# Side-chain recognition between a minibinder and dephospho-CoA kinase

The target, dephospho-CoA kinase from Pseudomonas putida: MTTAAFTPWILGLTGGIGSGKSAAAERFVELGVHLVDADQAARWVVEPGRPALASIVERFGPGVLQGDGQLDRAALRQLIFADPAQRKWLEQLLHPLIGQEIFSYLAKAQSPYAVYVSPLLIESGQHHKTQRVLVIDAPQDLQIARTLARDNTSAEHVQAILQAQLAREDRLRHADDVVVNDGGLAALHEQIDRLHHFYLTLKGGQP

The starting design, a 75-residue minibinder: SRQEEFDRLWGLLAERLDRVDARFAEARRESAAAGDTEDEFHERVRREAPEPYEAAGDVRSAMYERFGLGLSLMA

This is the structural model for those sequences.
Amino acid sequence: MTTAAFTPWILGLTGGIGSGKSAAAERFVELGVHLVDADQAARWVVEPGRPALASIVERFGPGVLQGDGQLDRAALRQLIFADPAQRKWLEQLLHPLIGQEIFSYLAKAQSPYAVYVSPLLIESGQHHKTQRVLVIDAPQDLQIARTLARDNTSAEHVQAILQAQLAREDRLRHADDVVVNDGGLAALHEQIDRLHHFYLTLKGGQP
Amino acid sequence: SRQEEFDRLWGLLAERLDRVDARFAEARRESAAAGDTEDEFHERVRREAPEPYEAAGDVRSAMYERFGLGLSLMA
């Protein structure tokens, strides 16, 4: 338990490329559920005034800052692209800080449960810190079609991501719940709404 | 090769993160005009820019799974 008297009941939410994870996340927010997105939290820890930004500037020099004091992320990416040791250093700096940020914001929940959204939830082991895992799944042909419609990208690039991601079967093996997003947005919302009411019973029933 | 896969996925990461950076900057300008708090700004980004974040997350999850590089690359 956190020192704030009570750690929230946390639903872990994840899914592969083109699964519709963000649309599912948005629906939970529309239902009034507190949600923390790992990709957004990763940007918070390096905002001006945060200690990680100071460490990055100390390591790489002030050329990694924009004129307004924000991290120049493109410049940093170029510096670490060809240098595995610098990539590893950056991972080691940020990984614990991002985790702390995520769980600090999860602890602020005023809703009956909170959602932790991460594309890496299972791969990073962070699902062990949640009480239940929801995977948004979709047939591969829909994953590809939706990604092409969403992004200015090529089928070859989508295939490369699919091949590199955790195998769909392995991801599903870790799920407590699965939403198959093979219909329209209304069908997705219906499934999320049903799960939401179920999750309210789990929180209300208290282990 | 494994190096070719790294280079391809890294290129996609940078491309997608550039798009995320642009949407974040746009949302920051809009929030400043609206007088948002930092929390309101972050909620606006989540609500109004989910697709760019999802696209970047797709690449990041692949990079993490294959090369152990993920959470820090979103910074």
């Amino acid at each position: 338990m956190t020192t704030a008297a009570f750690t929230p009941w946390i639903l872990g939410l994840t899914g592969g490329i083109g699964s519709g994870k963000s649309a599912a996340a948005e629906r939970f927010v529309e239902l009034g559920v507190h949600l923390v997105d790992a990709d957004q939290a990763a940007r918070w820890v390096v905002e001006p005034g945060r200690p990680a930004l100071a460490s990055i500037v100390e390591r790489f020099g002030p050329g990694v800052l924009q004129g307004d004091g924000q991290l120049d992320r493109a410049a940093l990416r170029q510096l670490i692209f060809a240098d595995p040791a610098q990539r590893k250093w950056l991972e080691q700096l940020l990984h614990p800080l991002i985790g702390q940020e995520i769980f600090s914001y999860l602890a602020k929940a005023q809703s009956p449960y909170a959602v932790y959204v991460s594309p890496l939830l299972i791969e990073s082991g962070q699902h062990h810190k949640t009480q239940r895992v929801l995977v948004i799944d979709a047939p591969q042909d829909l994953q590809i079609a939706r990604t092409l419609a969403r992004d200015n990208t090529s089928a070859e690039h989508v295939q490369a991501i699919l091949q590199a991601q955790l195998a769909r079967e392995d991801r599903l093996r870790h799920a407590d719940d699965v939403v198959v997003n093979d219909g329209g947005l209304a069908a997705l919302h219906e499934q999320i709404d049903r799960l939401h009411h179920f999750y309210l019973t789990l929180k209300g029933g208290q282990p | 090769s494994r190096q070719e896969e790294f280079d391809r996925l890294w290129g996609l990461l940078a491309e997608r993160l550039d798009r995320v950076d642009a949407r974040f900057a746009e949302a920051r300008r809009e929030s400043a005009a609206a007088g948002d708090t930092e929390d309101e700004f972050h909620e606006r980004v989540r609500r109004e820019a989910p697709e760019p974040y999802e696209a970047a997350g797709d690449v990041r999850s692949a990079m993490y799974e294959r090369f152990g590089l993920g959470l820090s690359l979103m910074a």

The site on the target mixed charged and nonpolar surfaces. The binder's first helix ran past target Arg43 and Arg77 and also touched Phe81 and Ile161. Its second helix met target Gln40, Trp44 and Glu47, while its third helix and closing loop reached target Asp39, Leu120, Glu123 and Arg150.

All structures and binding effects here were computed rather than measured, and may be mistaken. Each mutant was made from the best design so far and compared with it.

## 1. D21S

According to the prediction, D21S made the binder far worse at holding the target. Binder Asp21, in the first helix, had formed salt bridges with target Arg43 and Arg77. Serine is shorter and uncharged, so it probably could not hold these arginines. The mutant could not be placed reliably on the target, leaving its contacts unknown, and Asp21 was kept.

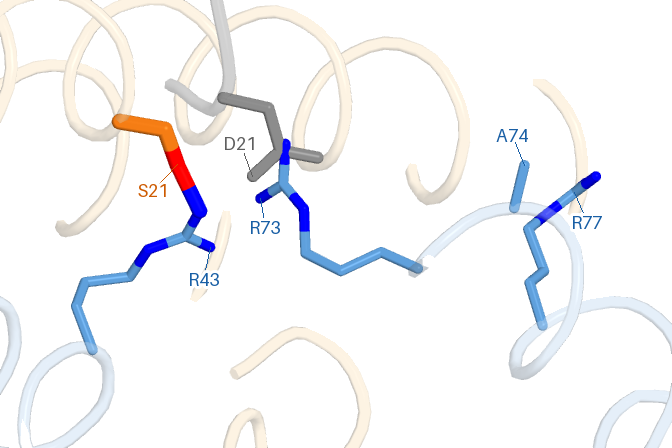
D21S, with the old side chain in gray, the new one in orange, and target Arg43, Arg73, Ala74 and Arg77 in blue. Here and below, any dashes link polar atoms that lie close in one sampled model; the discussion ignores those that don't recur across predictions.

## 2. E65N

E65N was worth a look, because it improved predicted binding. In the third helix, binder Glu65 had rested against target Ala164 and Leu166, with its negative charge close to target Glu123. Asn65 lay against target Glu123, Gln165 and Leu166 and hydrogen-bonded to the backbone of Ala164. The neutral amide probably relieved repulsion while remaining a useful polar partner. Elsewhere, binder Arg46 gained a salt bridge to target Glu26. The edit was carried forward.

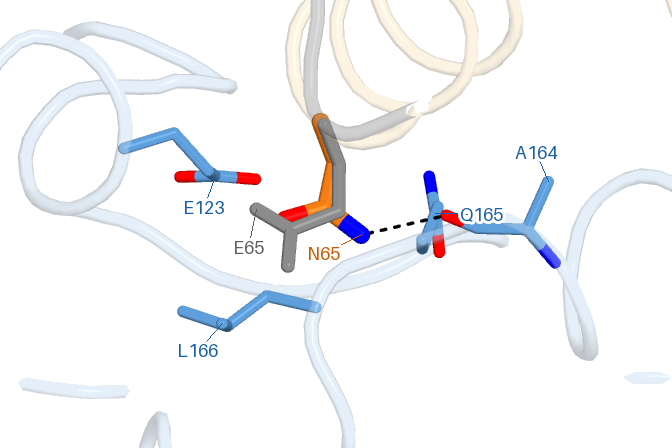
E65N beside target Glu123, Ala164, Gln165 and Leu166.

## 3. F6R and R66E

With F6R and R66E, modelled binding worsened. Binder Phe6, in the first helix, had packed against target Phe81 and Arg87, whereas Arg6 lost that packing and brought a like charge near Arg87. Binder position 66, in the third helix, touched target Ala164 both before and after. The contacts made F6R the likelier cause, although the pairing left this unproven. Neither edit was kept.

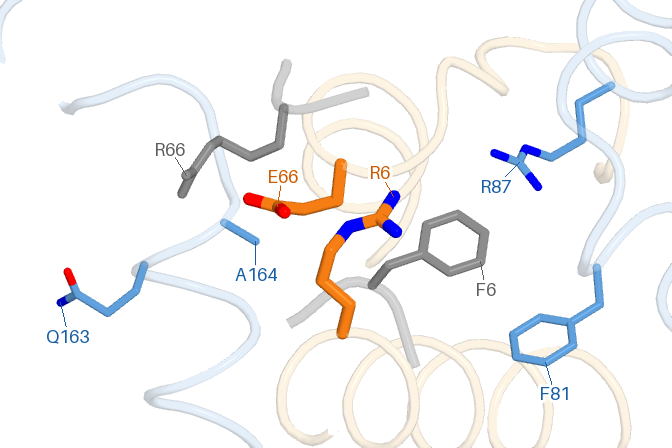
F6R and R66E with target Phe81, Arg87, Gln163 and Ala164.

## 4. L12Y and R47V

The edits L12Y and R47V were made together, and the computed outcome was a steep decline in binding. In the first helix, binder Leu12 had lain against target His157 and Ile161, but Tyr12 met Thr153 instead. In the second, Val47 lost the salt bridge from binder Arg47 to target Glu26, and neighbouring Arg46 lost its bridge too. A poorly accommodated ring, the lost charge pairing or both could have been responsible. Both edits were dropped.

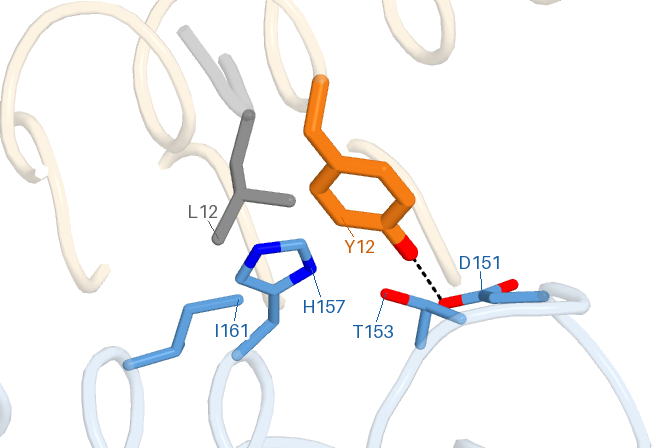
L12Y among target Asp151, Thr153, His157 and Ile161.

## 5. R46K

With R46K, binding was expected to be poorer. Binder Arg46 had paired with target Glu26 while lying along Val29 and Gln40. Lys46 exchanged these contacts for a hydrogen bond to the backbone of target Leu35. Since the charge was unchanged, arginine's reach and broad guanidinium group seemed to matter. Arg46 stayed.

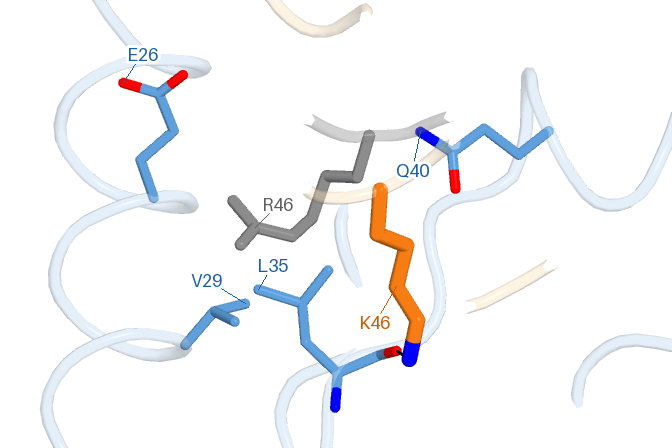
R46K with target Glu26, Val29, Leu35 and Gln40.

## 6. F6D

Mutant F6D showed a large loss in predicted affinity. Binder Asp6 found no lasting partner where the phenyl ring had met target Phe81 and Arg87, and nearby binder Trp10 lost touch with target Ile80. A charge opposite to that of Arg87 did not compensate, suggesting that this patch called for packing surface. Phe6 was retained.

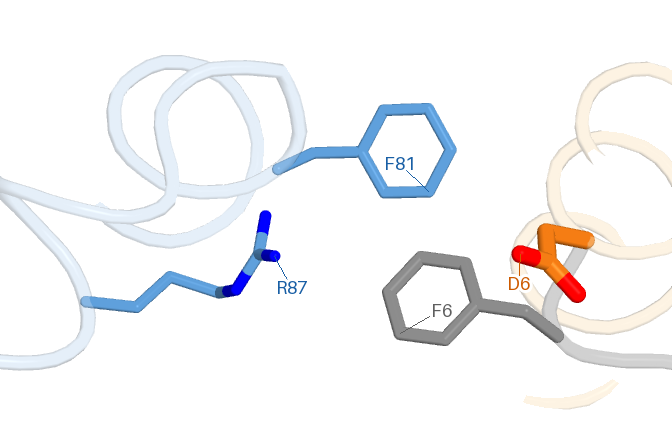
F6D beside target Phe81 and Arg87.

## 7. R60L

According to the prediction, R60L made the binder better at holding the target. Binder Arg60, in the third helix, had formed a salt bridge with target Asp39, whereas Leu60 settled against target Leu120. Binder Glu54 also gained a bridge to target Lys21. Charged groups pay a price for shedding water, so nonpolar packing may have been worth more here than the original ion pair. R60L was carried forward with E65N.

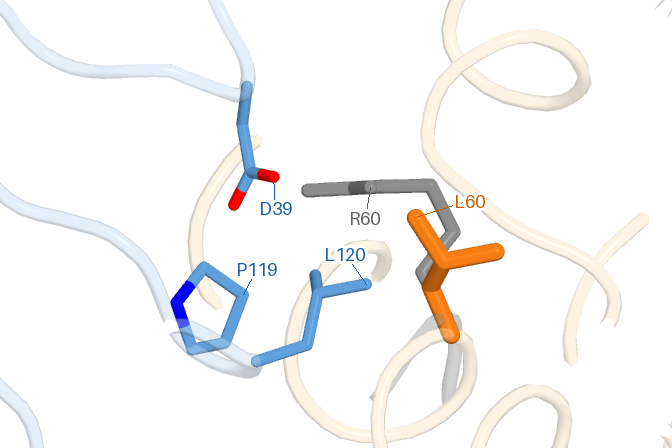
R60L with target Asp39, Pro119 and Leu120.

## 8. D58R

D58R deserved attention because it impaired modelled binding. Binder Asp58, in the third helix, had bridged target Lys21 and Arg150. Arg58 still touched target Ile17 but paired with Asp151 instead, and binder Glu54 lost its bridge to target Arg150. The new ion pair apparently did not repay the cost of putting a positive charge in a basic region. The edit was set aside.

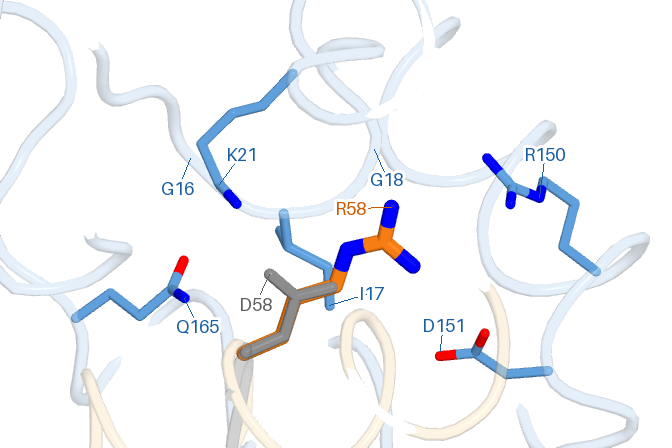
D58R among target Ile17, Lys21, Arg150, Asp151 and Gln165.

## 9. D58Q and L71H

With D58Q and L71H, predicted binding held about level. Binder Gln58 gave up the aspartate's salt bridges but hydrogen-bonded to target Gln165 and the backbone of Gly15, Gly16 and Ile17. In the closing loop, binder His71 preserved leucine's contacts with target Ala38, Ile98 and Leu120 and added a hydrogen bond to target Asp39. The new hydrogen bonds may have offset the lost bridges, though the edits could not be judged separately. Neither was adopted.

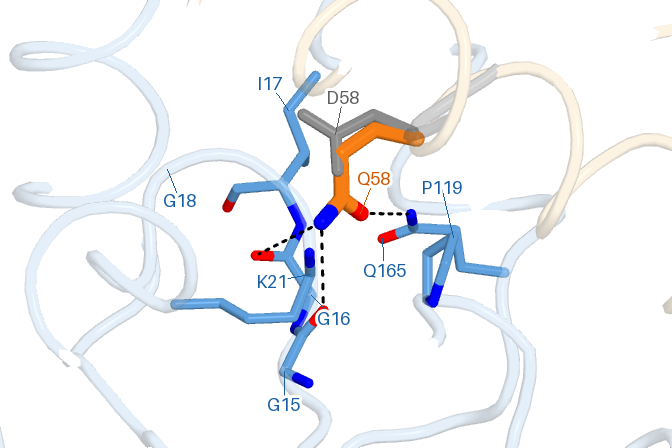
D58Q near target Gly15, Gly16, Ile17, Lys21 and Gln165.

## 10. V45K

The binder received V45K, and the computed outcome was a decline in binding. Binder Val45, in the second helix, had rested on target Gln40, which Lys45 only grazed. Adjacent binder Arg46 also lost its salt bridge to target Glu26. Replacing a compact side chain with a long, charged one may have unsettled this stretch of the interface. Val45 was kept.

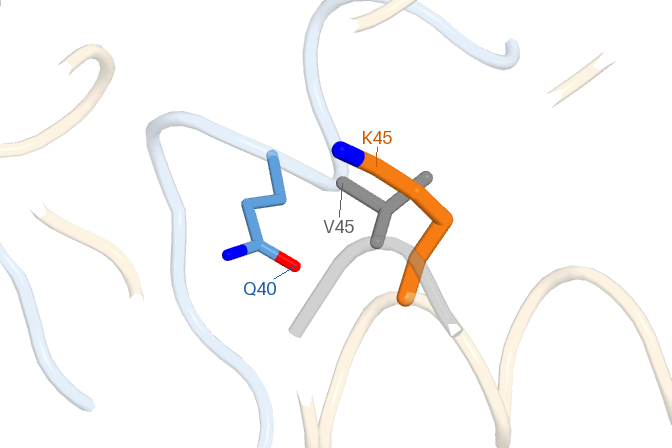
V45K beside target Gln40.

## 11. D7P and Y64R

With D7P and Y64R, binding was expected to be comparable. Binder position 7, early in the first helix, only brushed target Phe81 with either residue. In the third helix, binder Arg64 covered target Leu120, Glu123 and Ser124 as tyrosine had. The preserved contacts fitted the outcome, and proline's tendency to disturb helices brought no evident net penalty in this pair. The best design so far was unchanged.

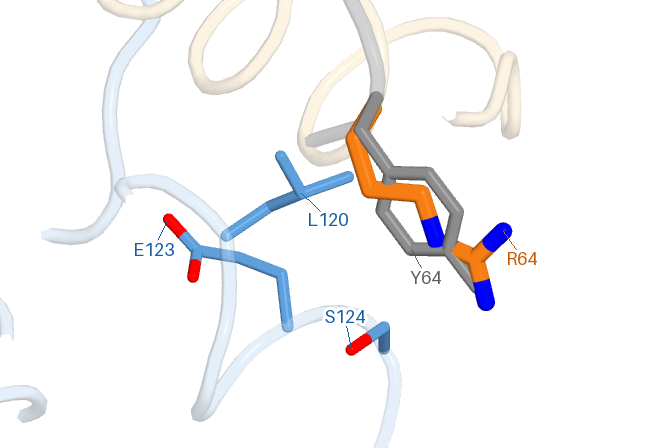
Y64R with target Leu120, Glu123 and Ser124.

## 12. F41D

Mutant F41D showed a loss in predicted affinity. Binder Phe41, in the second helix, had made little contact with target Glu47, but Asp41 placed a negative charge beside it. Packing was also lost between binder Phe24 and target Arg43, and between binder Val45 and target Gln40. Repulsion was a plausible cause, and the ring may also have supported other binder side chains. The edit was dropped.

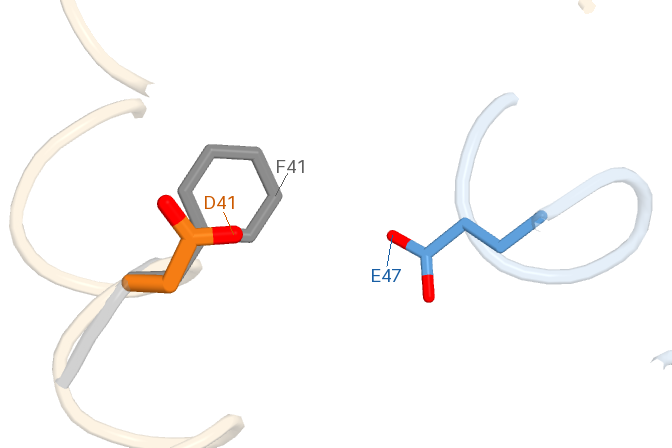
F41D beside target Glu47.

## 13. L71P

According to the prediction, L71P left the binder about as good at holding the target. Binder Pro71 kept leucine's contact with target Ile98 and exchanged Ala38 and Leu120 for His95. Next to it, binder Ser72 gained a backbone hydrogen bond to target Glu91. The loop seemed able to accommodate more than one packing arrangement. Leu71 remained.

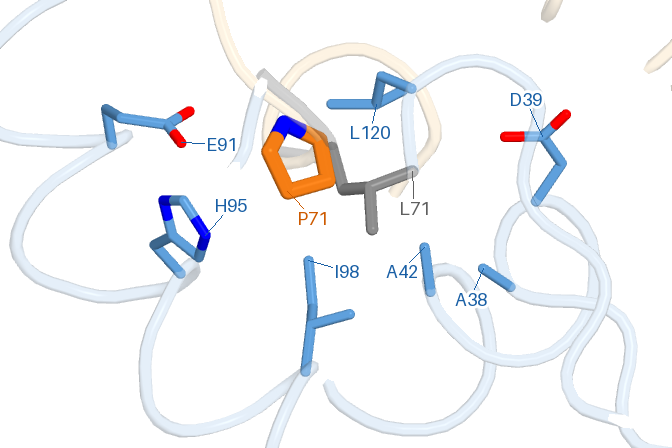
L71P among target Ala38, Glu91, His95, Ile98 and Leu120.

## 14. Y64T

Y64T was of interest because it scarcely moved predicted binding. The smaller binder Thr64 still touched target Leu120 and Glu123, although it no longer reached Ser124. This suggested that the aromatic ring contributed little that a short side chain could not supply. The edit was not carried forward.

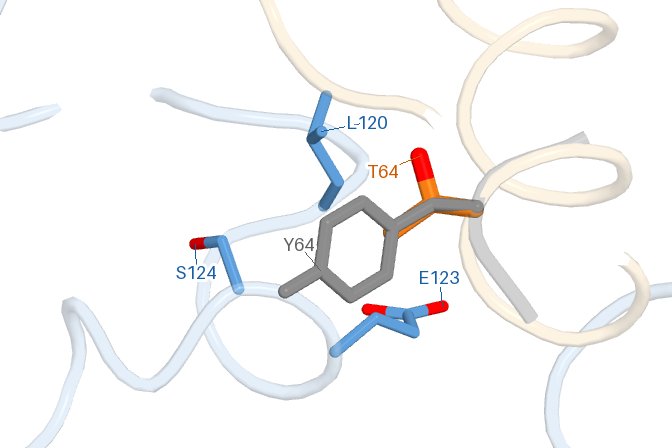
Y64T with target Leu120, Glu123 and Ser124.

## 15. F6Y

With F6Y, modelled binding held. Binder Tyr6 preserved the packing against target Phe81 and Arg87, adding hydrogen bonds to Arg87 and the Phe81 backbone. Those bonds may merely have replaced bonds to water. Set beside the arginine and aspartate mutants, the result pointed to the ring as the useful feature. Phe6 stayed.

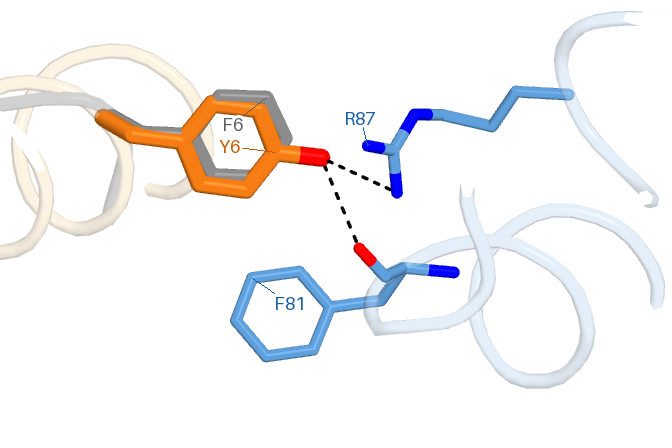
F6Y beside target Phe81 and Arg87.

## 16. F24E and Y53F

F24E and Y53F were introduced together, and the computed outcome was an improvement in binding. In the first helix, binder Phe24 had leaned on target Arg43, whereas Glu24 formed salt bridges with both Arg43 and Arg73. In the third, binder Phe53 retained tyrosine's contacts with target Asp39, Gln40 and Arg43. Better charge matching at the arginine cluster was the more visible explanation, but neither edit was tested alone. Both were carried forward.

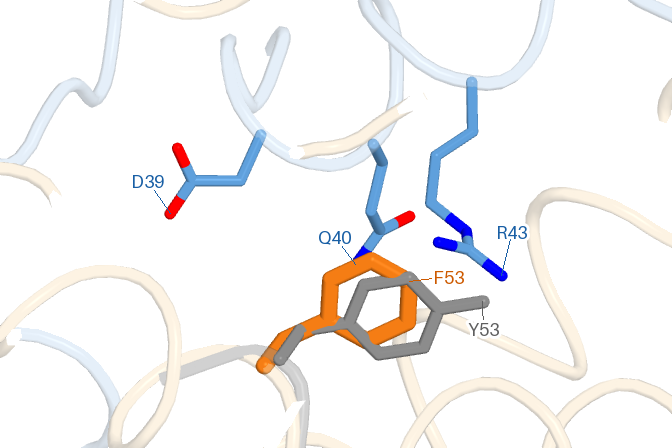
Y53F with target Asp39, Gln40 and Arg43.

## 17. L12A and F53D

With L12A and F53D, binding was expected to be comparable. Binder Ala12 lost leucine's contacts with target His157 and Ile161, and binder Asp53 replaced the ring's packing with a hydrogen bond to target Gln40. Binder Arg16 gained a salt bridge to target Asp151, but the contacts did not fully explain why so much packing could be spared. The tolerance of alanine here suggested that losing Leu12's contacts was not enough to account for mutant 4. Neither edit was kept.

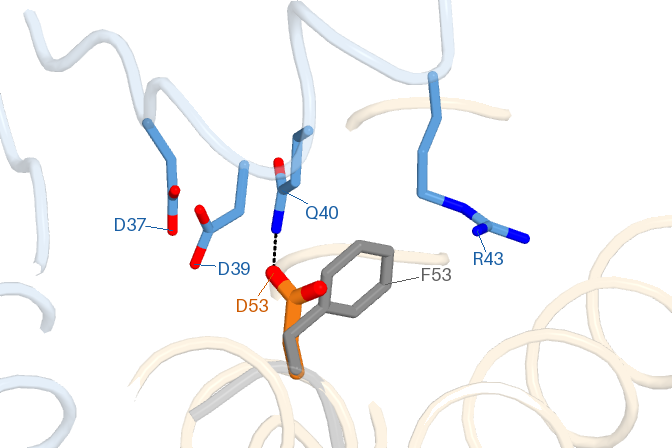
F53D among target Asp37, Asp39, Gln40 and Arg43.

## 18. Y64N

Mutant Y64N showed essentially no change in predicted affinity. Binder Asn64 touched only target Leu120, giving up Glu123 and Ser124. Every residue tried at this position had reached Leu120, and the further contacts seemed dispensable. Tyr64 was retained.

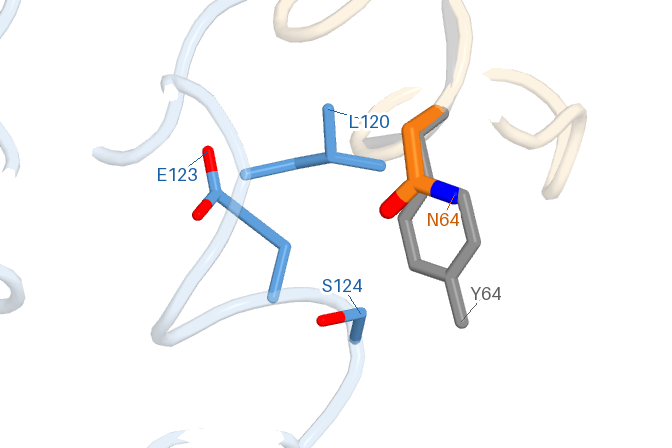
Y64N with target Leu120, Glu123 and Ser124.

## The best design and the target's preferences

Mutant 16 was the best overall. It carried F24E, Y53F, R60L and E65N, had a confidently modelled interface, and ranked far above the starting design in predicted binding.

Its sequence: SRQEEFDRLWGLLAERLDRVDAREAEARRESAAAGDTEDEFHERVRREAPEPFEAAGDVLSAMYNRFGLGLSLMA

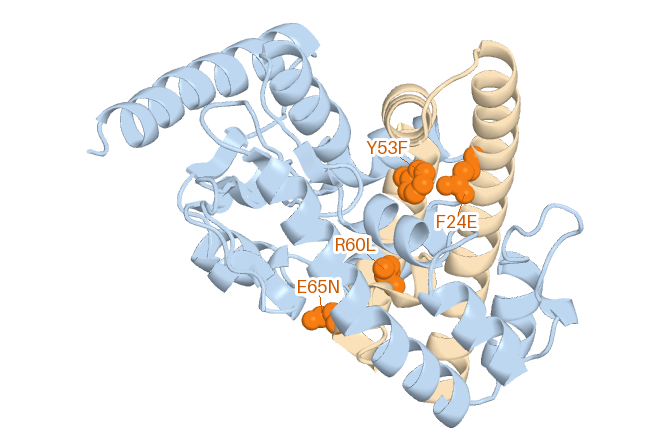
The final complex, with the target in pale blue, the binder in pale orange and the side chains that differ from the start as orange spheres.

The predictions favored acidic binder residues facing the target's arginine cluster of Arg43, Arg73 and Arg77. The evidence was clearest for binder Asp21, while Glu24 was favored in combination with Phe53. At target Lys21 and Arg150, binder Glu54 and Asp58 supplied the matching charge, although neutral Gln58 was tolerated alongside His71. Opposite target Glu26, arginine was preferred to lysine at binder position 46.

Elsewhere on the binder, the predictions favored an aromatic ring at position 6 against target Phe81 and Arg87, leucine at 60 against target Leu120, compact valine at 45, and a neutral amide at 65 beside target Glu123. Binder positions 64 and 71 accepted varied side chains with no clear gain.

The choices to avoid, by these predictions, were removing the carboxylate at binder position 21, replacing the ring at 6 with a charged group, and combining Tyr12 with Val47. Like charges across the interface were also disfavored where edits probed them, as with an acid at binder position 41 or 65 or an arginine at 58.